The target is a zinc-binding protein from Bacillota, or possibly one domain of it.

Target sequence: MSNCDCGCSSAPVLFFSCSGGSNVGQIANDVCRQLTMDGQGKLFCLAGVGGKIGSFVEKAKDGSKVIVIDGCNLHCARKILENADIPINTHIVLTDLGVAKNNNLINEQTVIHENKVKILQIIMENNK

Starting nanobody (VHH): QVQLVESGGGLVQPGGSLRLSCAASRSSISSLVLGWYRQAPGKERESVASHLINGMILYADSVKGRFTISRDNAKNTVYLQMNSLKPEDTAVYYCTTFNVRRRPTSWGQGTQVTVSS

The site lay mainly along a helix near the target's C-terminus, from T110 to E125, where hydrophobic V117, L120, I122 and M124 mix with polar and charged residues. Numbering is sequential along each chain, without an antibody scheme. All structures and outcomes here were computed, and no affinity was measured.

## Variant 1: L52N

In the nanobody's CDR2, L52 lay against target L120 and M124. With asparagine there, the modelled interaction got weaker. No reliable pose emerged, but a polar amide is probably a poor partner for two hydrophobic side chains.

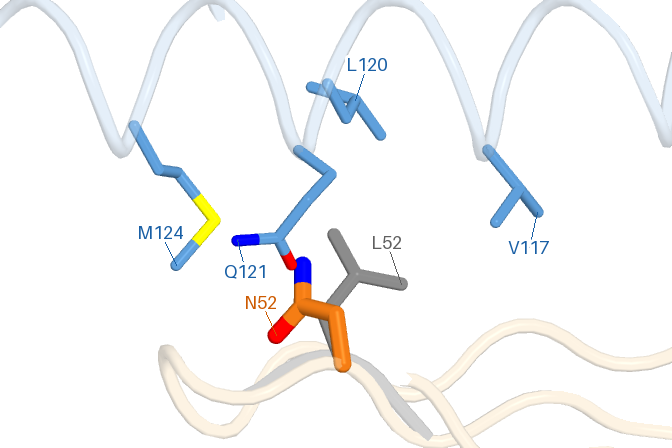
L52N on the earlier pose near target L120 and M124, with the old side chain gray, the new one orange and target residues blue. These views use one predicted model apiece and draw its polar contacts as dashes; the text goes by what most predictions agree on, which may be fewer bonds.

## Variant 2: V33M + V100I

V33 in CDR1 touched target Q121, and V100 in CDR3 touched target K118 and Q121. The pair was predicted to weaken binding, and the pose became uncertain. Either larger side chain may have crowded the helix.

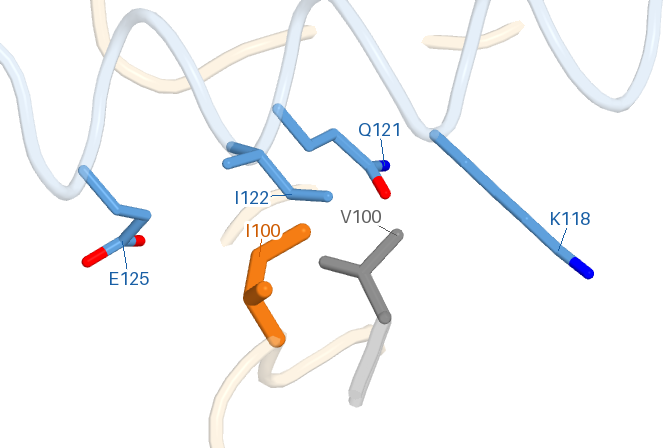
V100I beside target K118, Q121, I122 and E125.

## Variant 3: L52S + N54S + R101L

L52 met target L120 and M124, its CDR2 neighbor N54 met target M124, and R101 in CDR3 met target I122. The modelled interface deteriorated, with no dependable pose. Losing the leucine's hydrophobic surface would fit variant 1, though any of the three could be responsible.

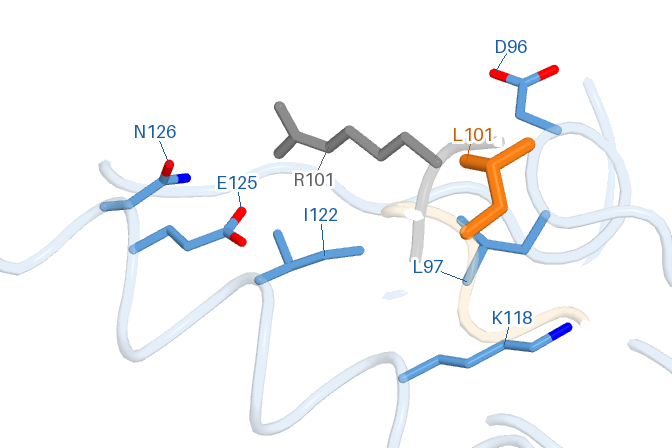
R101L on the earlier pose near target I122 and E125.

## Variant 4: S28P + T105D

Neither S28 in CDR1 nor T105 in CDR3 had a consistent target contact. The modelled interaction got stronger, and this became the working design.

P28 stayed off the interface, while D105 formed a salt bridge with target K118 despite the like charge of target E114 nearby. Nanobody M56 also reached target M124. The charge pair is a plausible explanation, although proline may have helped by stiffening its loop.

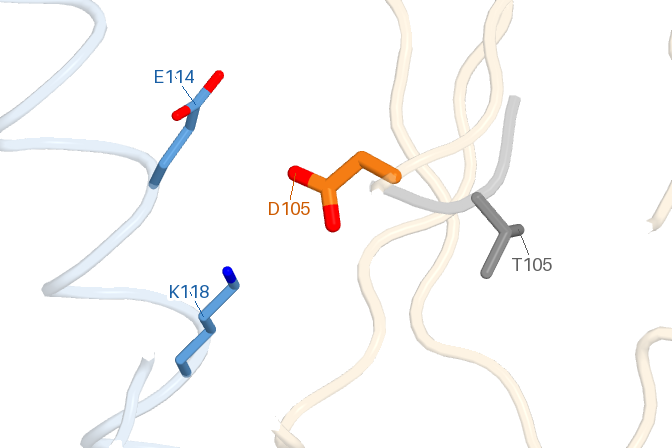
T105D near target E114 and K118, with the old binder laid onto the new pose.

## Variant 5: S50T + N54Y + F98S

S50 in CDR2 hydrogen-bonded to target H113 and touched target V117. N54 contacted target M124, and F98 in CDR3 rested against target E114. Predicted binding weakened sharply. With no trustworthy pose, crowding in CDR2 could not be distinguished from loss of the CDR3 ring.

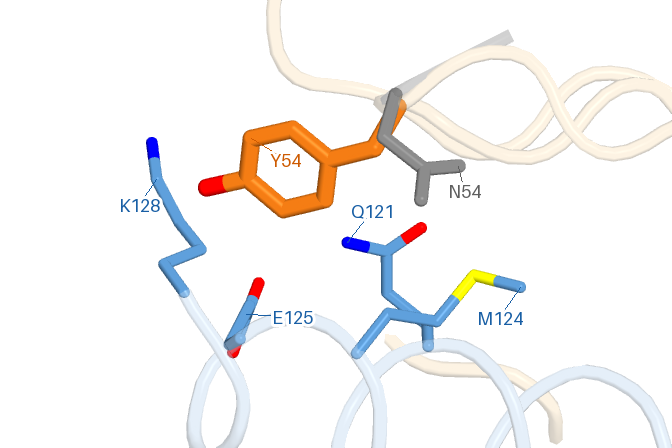
N54Y on the earlier pose near target M124, E125 and K128.

## Variant 6: L34T + F98W + D105T

L34 in CDR1 made no lasting target contact, F98 touched target E114, and D105 paired with target K118. The modelled interaction got weaker, and its geometry was unresolved. Threonine cannot keep the salt bridge, but the other substitutions may also have mattered.

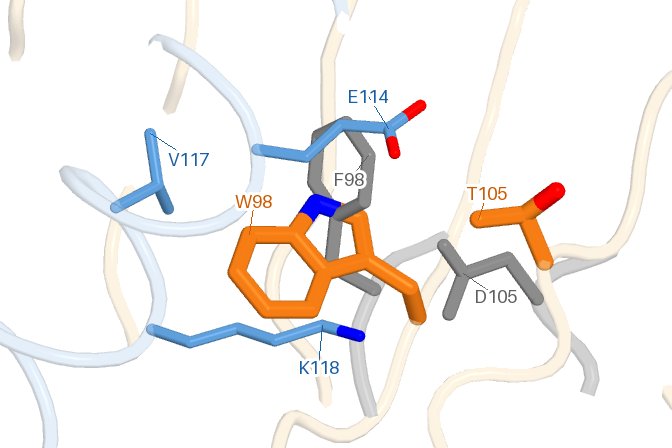
F98W and D105T on the earlier pose near target E114, V117 and K118.

## Variant 7: F98W

This time only the phenylalanine against target E114 changed. The modelled interface deteriorated badly, leaving no credible pose. The larger indole may not have fitted this design's arrangement against the helix.

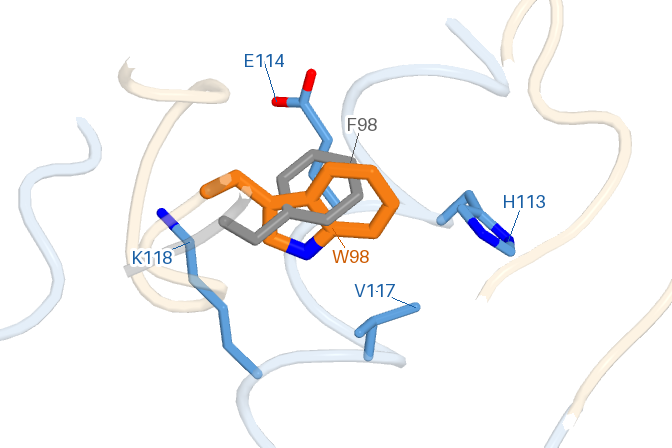
F98W on the earlier pose near target H113, E114, V117 and K118.

## Variant 8: V33W + N54V

V33 sat against target Q121, and N54 against target M124. These substitutions were predicted to weaken binding greatly, and the nanobody could not be placed reliably. As in variant 2, extra bulk at position 33 was a suspect, though never tested alone.

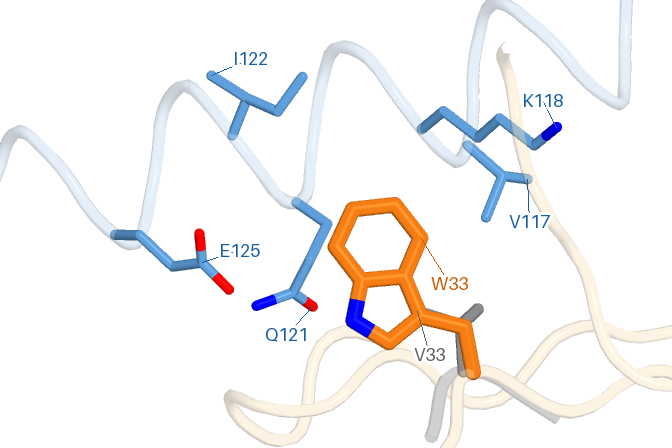
V33W on the earlier pose near target V117, K118 and Q121.

## Variant 9: L52I

In the working design, L52 touched target L120 and Q121. With its isomer, the modelled interaction got much weaker and the pose was doubtful. Isoleucine is just as hydrophobic but branches closer to the backbone, so this position probably depends on shape as well.

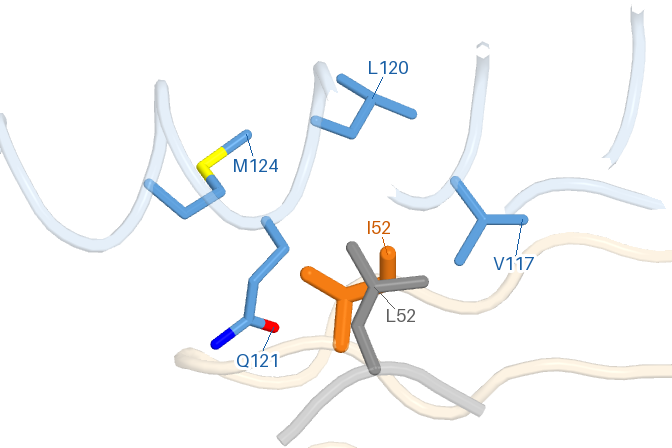
L52I beside target V117, L120, Q121 and M124.

## Variant 10: I57T + L58F + P104E

L58 in CDR2 contacted target L120, while neither I57 beside it nor P104 in CDR3 held a target contact. The modelled interface improved greatly, and all three substitutions entered the working design.

F58 spanned target K116, V117 and L120, whereas T57 and E104 made no regular contact. Nanobody framework residue S47 gained a backbone hydrogen bond to target T110, and V100 exchanged target K118 for I122. A broad ring suits this largely nonpolar surface, but the other two substitutions may have contributed by reshaping the loops.

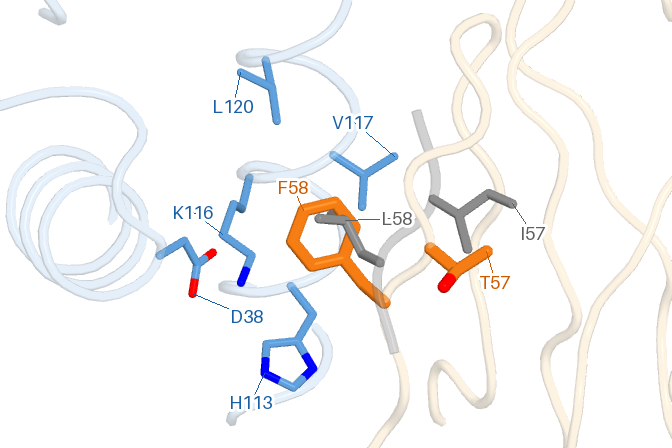
L58F and I57T near target H113, K116, V117 and L120.

## Variant 11: I53R + N54S + M56I

In CDR2, I53 touched target Q121 and made a backbone hydrogen bond to it. N54 met target M124, and M56 met target L120. Predicted binding became far weaker.

R53 kept both interactions and added a salt bridge with target E125, and S54 still touched target M124. I56 moved from target L120 to M124, while L52 traded target M124 for Q121. Disturbed hydrophobic packing may have outweighed the new charge pair.

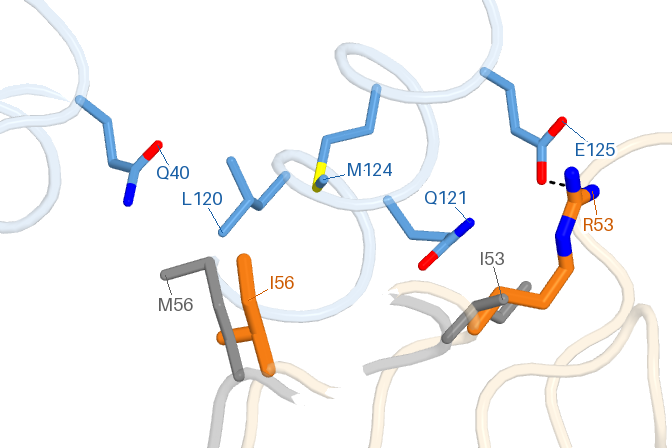
I53R and M56I near target L120, Q121, M124 and E125.

## Variant 12: M56G + F58L

M56 lay against target L120, and F58 covered target K116, V117 and L120. The modelled interaction got considerably weaker.

G56 had no stable contact, and L58 reached only target H113 and V117. L52 lost target V117 and M124, and S47 lost its backbone bond to target T110, which nanobody E46 now touched. Shrinking both side chains probably left the hydrophobic patch poorly covered.

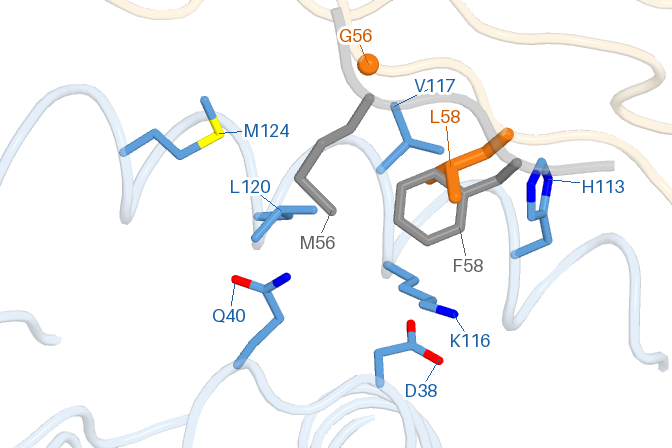
F58L and M56G near target H113, V117, L120 and M124.

## Variant 13: F98I + D105R

Both old residues engaged target K118, F98 by packing and D105 through its salt bridge. The modelled interface deteriorated severely, and no pose was convincing. Arginine would be expected to repel the lysine, though the missing ring could also have counted.

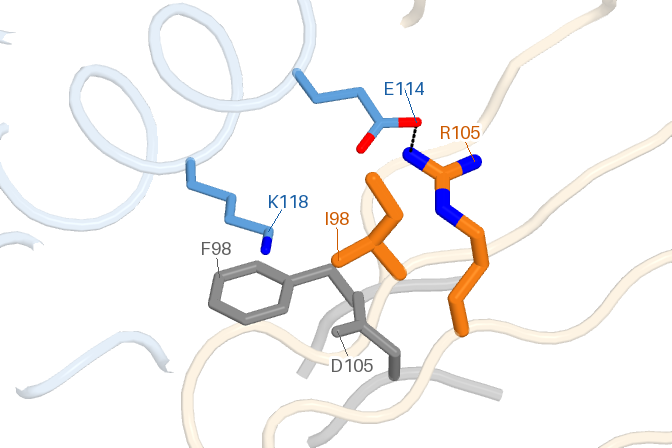
D105R and F98I near target E114 and K118.

## Variant 14: F98W

The substitution from variant 7 returned, with F98 now resting against target K118 rather than E114. It was predicted to strengthen binding and joined the working design.

W98 kept target K118 and also reached target I122. An indole can cover both a lysine's aliphatic stem and a neighboring hydrophobic side chain. Since the two backgrounds differed only by I57T + L58F + P104E, those substitutions presumably shifted the fit enough to accommodate it.

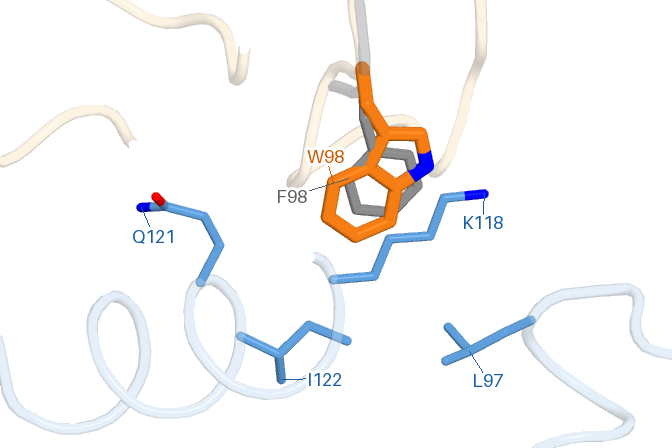
F98W beside target L97, K118, Q121 and I122.

## Variant 15: S50N + V100Y

S50 hydrogen-bonded to target H113 and touched target V117, while V100 nestled among target Q121, I122 and E125. The modelled interaction got weaker.

N50 preserved the serine's contacts, but Y100 retained only target E125. S47 lost its packing against target T110 and H113, and M56 lost target L120. One or both larger residues may have nudged the nanobody off the helix.

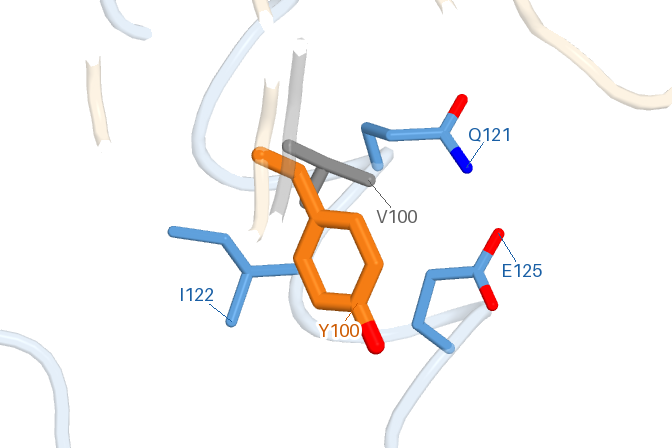
V100Y beside target Q121, I122 and E125.

## Variant 16: M56I

M56 contacted target L120. With isoleucine, predicted binding was essentially unchanged, and the working design kept methionine. I56 also touched target L120, so either hydrophobic residue seemed adequate. The loss in variant 11 therefore probably came from its other substitutions or from the combination.

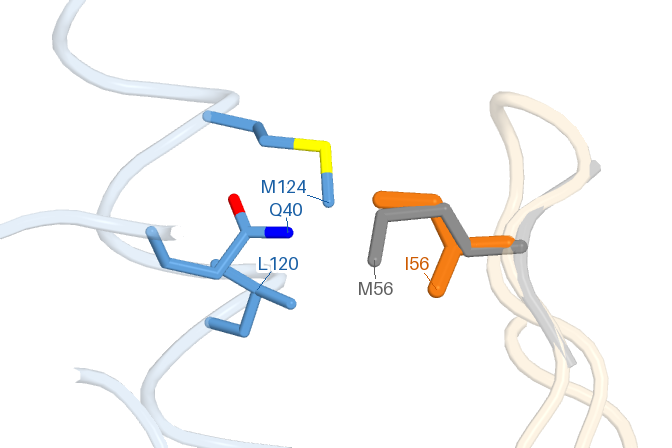
M56I near target Q40, L120 and M124.

## The resulting design

The best design overall was variant 14, carrying S28P + I57T + L58F + F98W + P104E + T105D. Its modelled interface was confidently placed and greatly improved over the start.

Final sequence: QVQLVESGGGLVQPGGSLRLSCAASRSPISSLVLGWYRQAPGKERESVASHLINGMTFYADSVKGRFTISRDNAKNTVYLQMNSLKPEDTAVYYCTTWNVRRREDSWGQGTQVTVSS

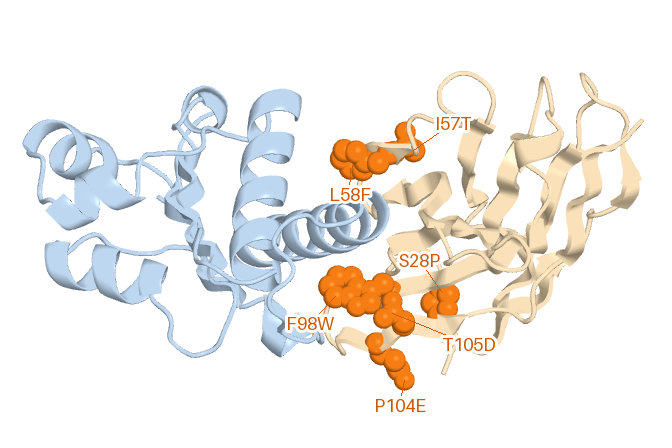
The final complex, with the target pale blue, the binder pale orange and side chains that differ from the start as orange spheres.

## What this target wants from a binder

The predictions favored hydrophobic cover from CDR2 over target V117, L120 and M124: leucine specifically at 52, methionine or isoleucine at 56, and probably phenylalanine at 58. In CDR3 they favored an acid at 105 facing target K118, and tryptophan at 98 across target K118 and I122, though only once positions 57, 58 and 104 had changed.

Polar contacts completed the final model. Nanobody S47 and S50 hydrogen-bonded to target H113, Y37 to target E114, and I53, through a backbone bond, to target Q121. Nanobody R101 paired with target E125.

The predictions argued against polar residues or isoleucine at 52. More tentatively, because these changes came in combinations, they disfavored larger residues at 33, 50 and 100, glycine at 56, a nonaromatic residue at 98, and a positive charge at 105.